User: The target is the RQC P-site tRNA stabilizing factor, or possibly one domain of it: MRVDKFLNVVNITKRRAISEDMCKSGVVGINGVIVKASKEVKVDDIITLHFTEYTQKYKVLALPSTKSIPKNAQNEYVVKL

The starting antibody Fv is: VH: QVQLVQSGAELKKPGSSVKVSCKASGYTNSGYYMNWVKQAPGQGLEWIGRILMSDGETHYNQDFKDKATLTVDKSTNTAYMELSSLRSEDTAVYYCARIELNSLADWGQGTLVTVSS VL: DIQMTQSPSTLSASVGDRVTITCKASENIKFVLSWYQQKPGKAPKLLIYGASKLQTGVPSRFSGSGSGTDFTLTISSLQPDDFATYYCGQVGEDGTTFGQGTKVEVK

Structure prediction before any mutation:
Amino acid sequence: MRVDKFLNVVNITKRRAISEDMCKSGVVGINGVIVKASKEVKVDDIITLHFTEYTQKYKVLALPSTKSIPKNAQNEYVVKL
Amino acid sequence: QVQLVQSGAELKKPGSSVKVSCKASGYTNSGYYMNWVKQAPGQGLEWIGRILMSDGETHYNQDFKDKATLTVDKSTNTAYMELSSLRSEDTAVYYCARIELNSLADWGQGTLVTVSS
Amino acid sequence: DIQMTQSPSTLSASVGDRVTITCKASENIKFVLSWYQQKPGKAPKLLIYGASKLQTGVPSRFSGSGSGTDFTLTISSLQPDDFATYYCGQVGEDGTTFGQGTKVEVK
Repeated sequence: MRVDKFLNVVNITKRRAISEDMCKSGVVGINGVIVKASKEVKVDDIITLHFTEYTQKYKVLALPSTKSIPKNAQNEYVVKL
Repeated sequence: QVQLVQSGAELKKPGSSVKVSCKASGYTNSGYYMNWVKQAPGQGLEWIGRILMSDGETHYNQDFKDKATLTVDKSTNTAYMELSSLRSEDTAVYYCARIELNSLADWGQGTLVTVSS
Repeated sequence: DIQMTQSPSTLSASVGDRVTITCKASENIKFVLSWYQQKPGKAPKLLIYGASKLQTGVPSRFSGSGSGTDFTLTISSLQPDDFATYYCGQVGEDGTTFGQGTKVEVK
């Protein structure tokens, strides 16, 4: 699953276009390396979001098999570090 | 805090091989790349490759693809670099370094490999 | 491959001088640029990441600027501890490359 889609499906971003814009701006990293929107996510990857004043890390626990998940299911797919 | 401790200096004959270790401690997860960097005497820094500590995924500098092999032992948090078919131009200090925030944030102390007939 | 070109190769300076080192990338790397300091017999040390962000424990006389292809490391008032070799570097999906280095030596 592409990182831009993953961020949207697990409700880290409200819209996939936001995730794509973050990747184009160079603010999405996987395992310490800034990546393009097309980078595939794996279980146990560490995703980093570089905001203006802070960074937020997530550990990937599972990959969703659906196009969306309920907001209360997020903790099945990522853990905020 | 991550600490990277490398194995000791090696004196090798041409045609032999060497395996350098880099043990990581003080980290909370294995979702990071360990890099290897060559510095020949009096020269700059040259990237060899990297390995993802969680699953062993590798990326190599094409110049080192037939020279270096990177492996990881997740159970001991140790990365390894093996250099094959050693030649005099392989004489260098070899560093391991951890990627954090798109930079080489933590460095090992270096391992001198000397290839001498 | 992204090539990193530093200048100057060698710089003679005195304590108290303002020192400027430049790094040019062969293609747009946005802000993904780091600066390292290395003293003889020691491992490199990260100074600046993300082009301008100061690594923890690095003195505030060090600063970085630039984006895209052109980047600068500045030491506002050179101290005796700052005589060293400096490298720029980039980390990307396809690998890591370094500049050739800039040796800052006593005038």

Where does the antibody sit?

Advisor: It is modelled over the target's loop from Asn31 to Lys36. Around that lie Lys24 and Ser25 in a helix, Gly26 and Lys42 in loops, and Ile46, His50 and Lys57 in strands. Computation, not measurement, supplies every structure here and every verdict on whether binding improves, worsens or holds. Residues are numbered sequentially along each chain, not by an antibody scheme.

User: Take heavy Y33R/E100I with light G92D. Heavy Tyr33 rests on the target's Asn31 and Val33, heavy Glu100 forms a salt bridge with its Lys57, and light Gly92 grazes its Val33. What happens?

Advisor: Predicted affinity falls sharply, and the mutant cannot be placed reliably on the target. Losing an aromatic ring, removing a charge pair and putting an acid near a valine could each hurt, but their effects cannot be separated.

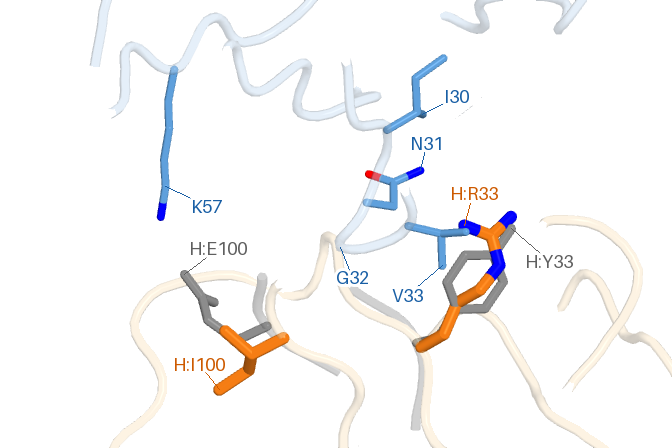
Heavy Y33R/E100I near target Asn31, Val33 and Lys57, with old side chains gray, new ones orange and target residues blue. Throughout, dashed lines are the polar contacts of just the one model drawn; the discussion ignores those that don't recur across predictions.

User: What about light K30L? This CDR-L1 lysine hydrogen-bonds to the backbone of the target's Lys24.

Advisor: It is predicted to be harmless, with no clear gain. Leucine cannot make that bond and only brushes target Lys24, Ser25 and Gly26, so the bond probably contributes little. The starting design remains the current lead.

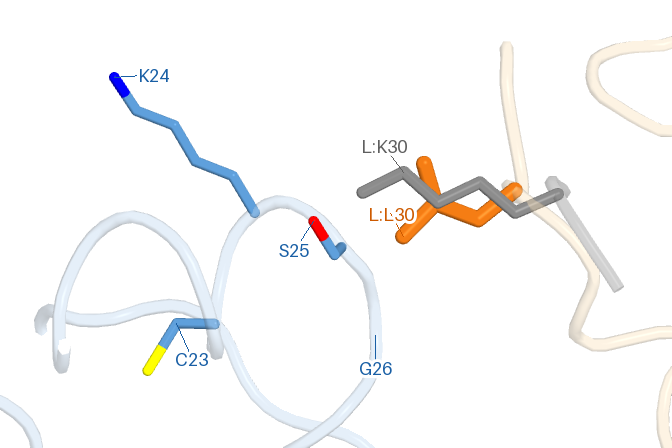
Light K30L beside target Lys24, Ser25 and Gly26.

User: And heavy G31S/R50N/L52I? Gly31 lightly touches the target's Asn31, Asp44 and Ile46, Arg50 skims its Val33, and Leu52 lies against its Asn31.

Advisor: This mutant underperforms badly in silico. No trustworthy binding arrangement emerges, so there are no new contacts to read. Replacing glycine or moving leucine's branch closer to the backbone might disturb the loops, but no single mutation can be blamed.

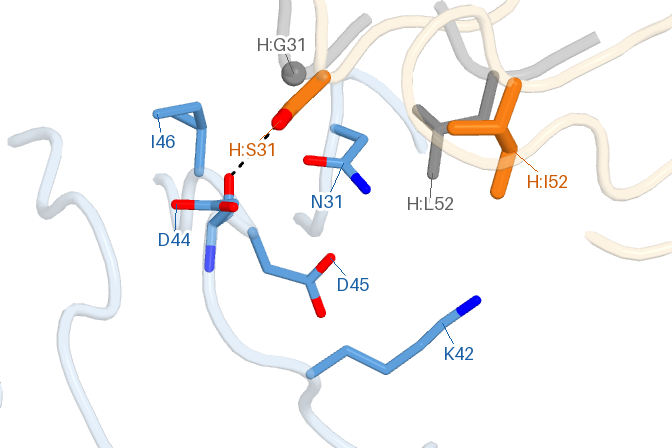
Heavy G31S/L52I with target Asn31, Asp44 and Ile46.

User: How does heavy Y32F fare? The tyrosine has just a glancing contact with the target's Asn31.

Advisor: Predicted affinity is essentially unchanged. Phenylalanine keeps the same faint contact, suggesting that the hydroxyl is dispensable. The mutation is not kept.

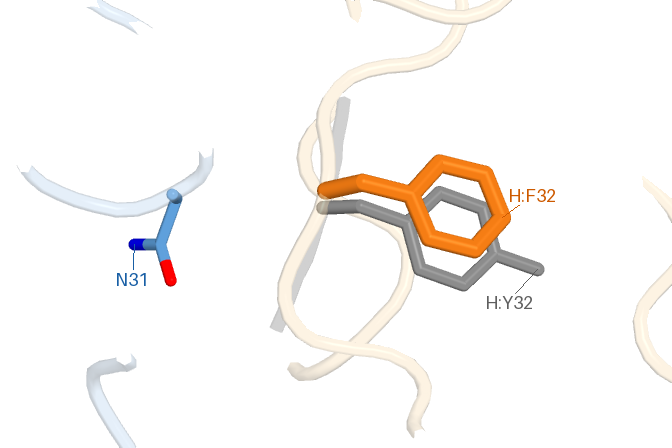
Heavy Y32F next to target Asn31.

User: Suppose light Lys30, with its bond to the target's Lys24 backbone, is changed by K30R.

Advisor: Predicted affinity holds level, and the current lead stays. Arginine keeps the charge but loses the hydrogen bond, only grazing target Lys24, Ser25 and Gly26. With leucine also tolerated, this position seems to need neither the bond nor the charge.

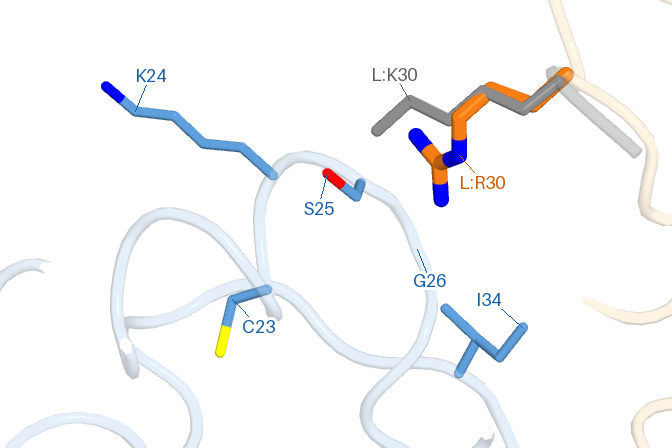
Light K30R near target Lys24, Ser25 and Gly26.

User: What does light V32L do? The valine, in CDR-L1, hardly reaches the target's Ile34.

Advisor: Predicted affinity rises, and this mutant becomes the current lead. Leucine packs against Ile34, its extra carbon probably closing a gap between two hydrophobic side chains. Elsewhere, heavy Leu101 gains a backbone hydrogen bond with target Gly32, while light Lys30 loses its bond to target Lys24.

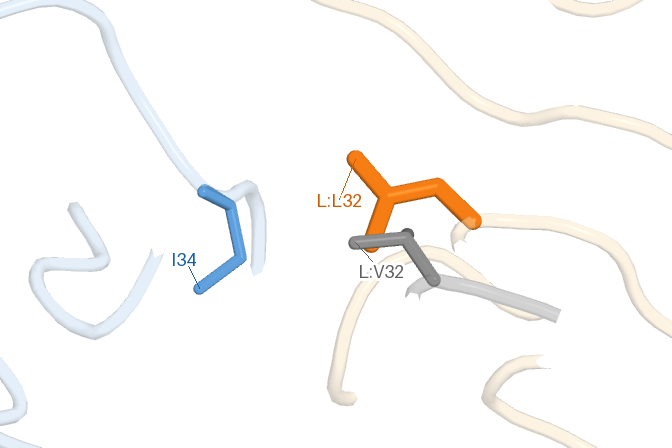
Light V32L beside target Ile34.

User: On that background, what about heavy Y33K? The CDR-H1 tyrosine covers the target's Asn31 and Val33.

Advisor: It is predicted to be very harmful. Lysine still lies against Asn31 but loses Val33. A flexible, charged chain is probably a poor substitute for a broad ring over a hydrophobic residue. That would also fit the earlier mutant carrying arginine here, though it had other mutations.

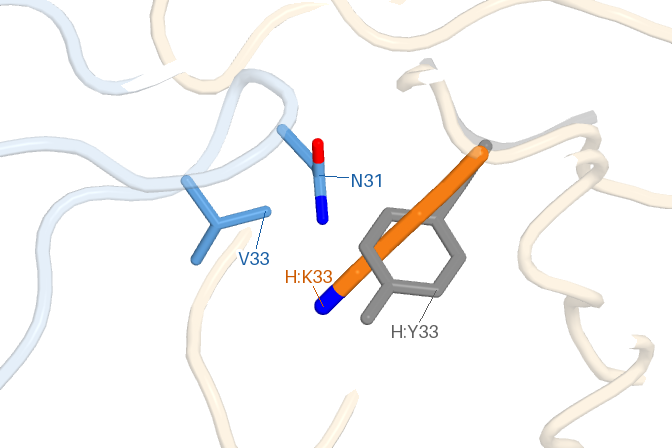
Heavy Y33K with target Asn31 and Val33.

User: Consider heavy N29H/L101N with light K30L. Heavy Asn29 leans on the target's Ile46. Heavy Leu101 contacts its Ile34 and His50, besides the backbone bond to Gly32. Light Lys30 now just brushes its Lys24.

Advisor: The combination outperforms the current lead in silico and replaces it, so all three mutations join light V32L. Heavy His29 still rests on Ile46, heavy Asn101 only skims Gly32 and His50, and light Leu30 grazes Lys24 through Gly26.

Those contacts do not explain the gain, but neighbors shift too. Light Phe31 now packs against target Gly26 and light Val91 against target Val33, while heavy Asn102 gives up its packing on that valine. The light chain may be seating better. No one mutation earns the credit, and K30L alone was neutral in the starting design.

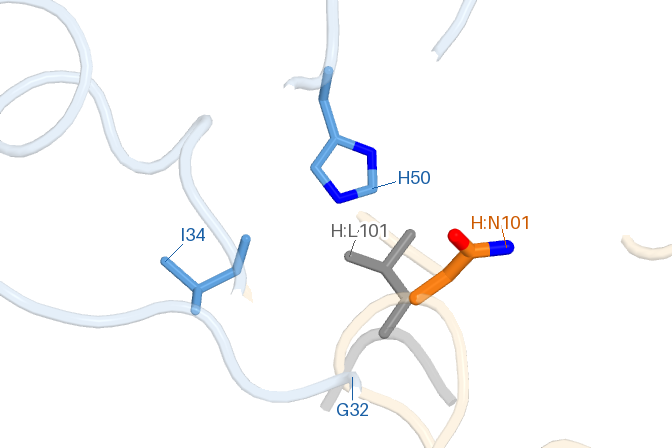
Heavy L101N near target Gly32, Ile34 and His50.

User: Does light D94E matter? That CDR-L3 aspartate has no stable contact with the target.

Advisor: Predicted affinity is about the same, so it is left out. Glutamate finds no partner either, and the extra reach apparently offers nothing here.

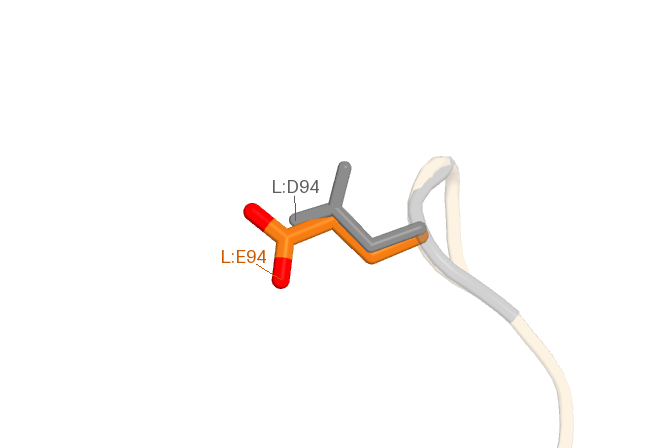
Light D94E, with no target residue close enough to show.

User: And heavy T28S/D55N with light V91I? Heavy Thr28 makes no lasting contact, heavy Asp55 forms a salt bridge with the target's Lys42, and light Val91 sits on its Val33.

Advisor: Together they are predicted to be harmless, without displacing the current lead. Heavy Ser28 and Asn55 have no steady partners, and light Ile91 stays on Val33. Losing the salt bridge may cost little because heavy Glu57 also pairs with Lys42.

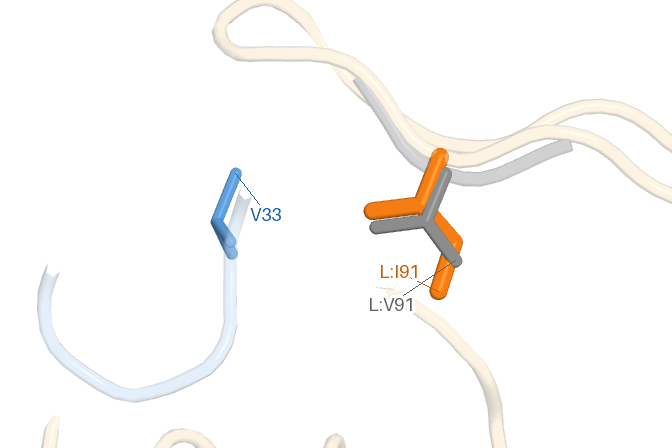
Light V91I against target Val33.

User: What happens with heavy Y32K/R50Y/L52W? Tyr32 grazes the target's Asn31, Arg50 grazes its Val33, and Leu52 presses on Asn31.

Advisor: Predicted affinity is much lower. Heavy Trp52 still meets Asn31, but Lys32 and Tyr50 make no stable contact. Heavy Asn102 regains target Val33, yet packing disappears between heavy His29 and target Ile46, light Phe31 and target Gly26, and light Val91 and target Val33. Such scattered losses suggest that the antibody shifts, perhaps to accommodate the new rings, though the responsible mutation is unknown.

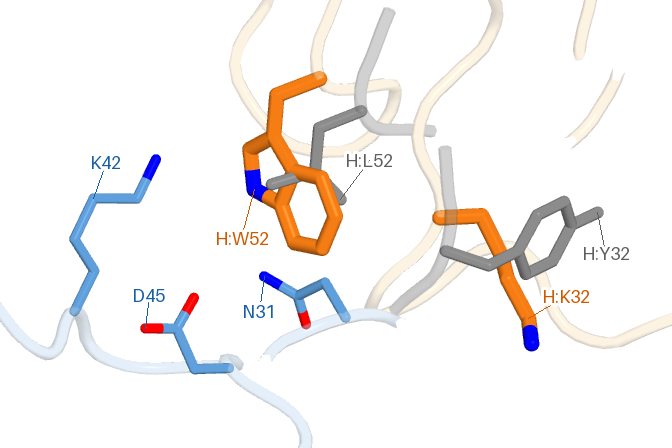
Heavy Y32K/L52W near target Asn31, Lys42 and Asp45.

User: How about heavy S30N, at a serine that does not steadily touch the target?

Advisor: Predicted affinity barely moves, and the serine stays. Asparagine makes no lasting contact either. Neighboring heavy His29 comes off target Ile46, which hints that this contact is not essential.

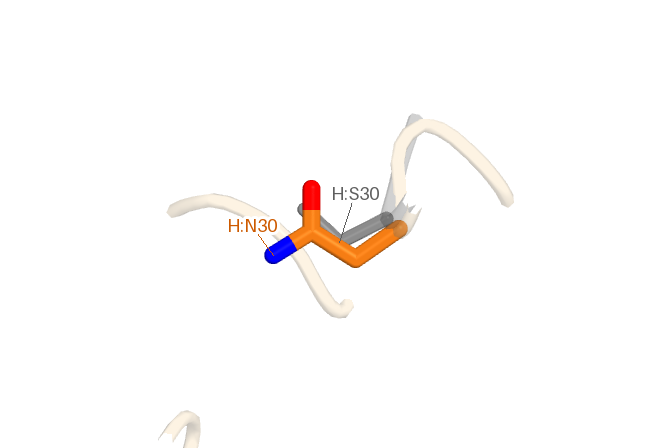
Heavy S30N, with no target residue within drawing range.

User: What of heavy T28S alone? The threonine has no regular partner on the target.

Advisor: It performs like the current lead in silico and is not adopted. Serine has no partner either, so the missing methyl group probably does no work at the interface.

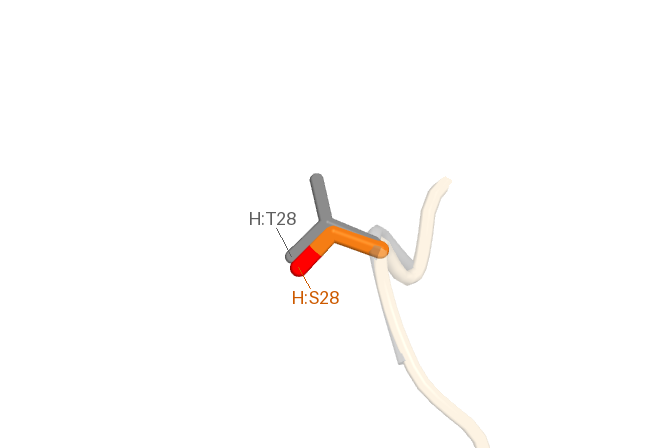
Heavy T28S, with no target residue near enough to appear.

User: And light V91I alone, where the CDR-L3 valine packs against the target's Val33?

Advisor: Predicted affinity is neither clearly higher nor lower, so valine remains. Isoleucine keeps the same contact. Both are branched and hydrophobic, and the smaller one seems sufficient.

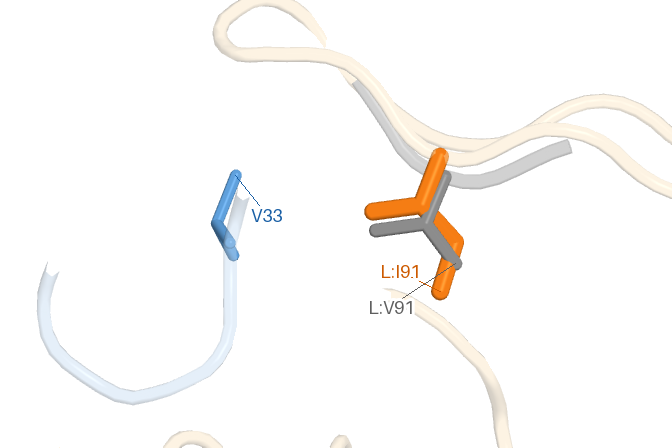
Light V91I alone, beside target Val33.

User: What about light F31Q/L32F/V91L? Phe31 lies on the target's Gly26, Leu32 on its Ile34 and Val91 on its Val33.

Advisor: Predicted affinity falls, and the current lead stands. Light Gln31 only brushes target Ser25, Phe32 spans Gly26 and Ile34, and Leu91 remains on Val33. Glycine leaves exposed backbone that a flat ring can cover, so losing Phe31 may matter. Phenylalanine may also be too bulky at position 32, and this mutant cannot distinguish those explanations.

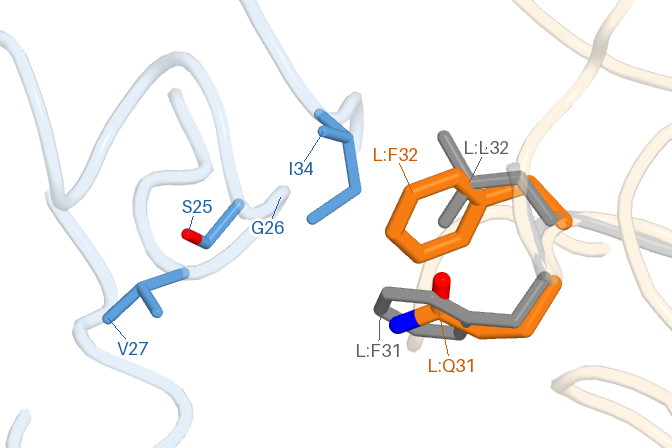
Light F31Q/L32F near target Ser25, Gly26 and Ile34.

User: Which design comes out best overall?

Advisor: The one carrying heavy N29H/L101N and light K30L/V32L. Its predicted affinity is higher than that of the starting design, and its interface is modelled with confidence.

Its sequence is: VH: QVQLVQSGAELKKPGSSVKVSCKASGYTHSGYYMNWVKQAPGQGLEWIGRILMSDGETHYNQDFKDKATLTVDKSTNTAYMELSSLRSEDTAVYYCARIENNSLADWGQGTLVTVSS VL: DIQMTQSPSTLSASVGDRVTITCKASENILFLLSWYQQKPGKAPKLLIYGASKLQTGVPSRFSGSGSGTDFTLTISSLQPDDFATYYCGQVGEDGTTFGQGTKVEVK

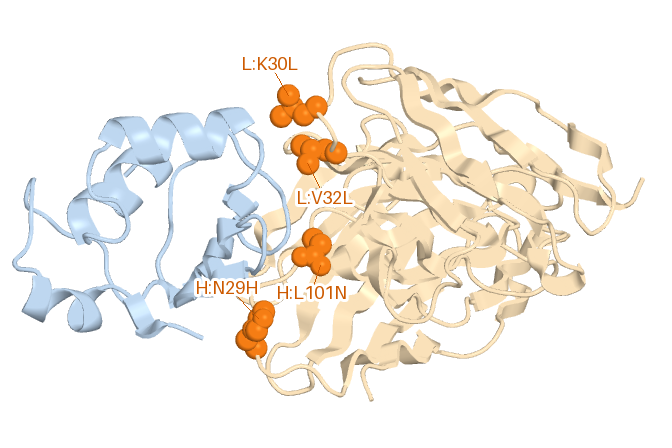
The whole final complex, with the target pale blue, the antibody pale orange and side chains that differ from the start as orange spheres.

User: So what does this target want from a binder?

Advisor: The predictions favor close, largely hydrophobic cover of its Asn31 to Lys36 loop. The best evidence is for tyrosine at heavy 33, over target Asn31 and Val33, and leucine at light 32, against target Ile34. Valine or isoleucine at light 91 suits Val33, and light Phe31 covers Gly26.

Other modelled contacts were never tested singly. Heavy Leu52 rests on target Asn31, and heavy Ile99 on Gly32 and Val33. Heavy Asn102 hydrogen-bonds to the backbone of target Gly32 and Ile34, while light Glu93 lies on Val35 and bonds to the Lys36 backbone. Acids meet the surrounding target lysines: heavy Asp55 and Glu57 pair with Lys42, although Asp55 appears dispensable, and heavy Glu100 pairs with Lys57.

The substitutions tried at heavy 28 and 30 and light 30 and 94 make little predicted difference on their own. The predictions argue against a positively charged side chain at heavy 33. They also suggest caution about changing heavy Arg50 and Leu52 together, or replacing light Phe31 and Leu32 together, although those warnings come only from mutants with further changes.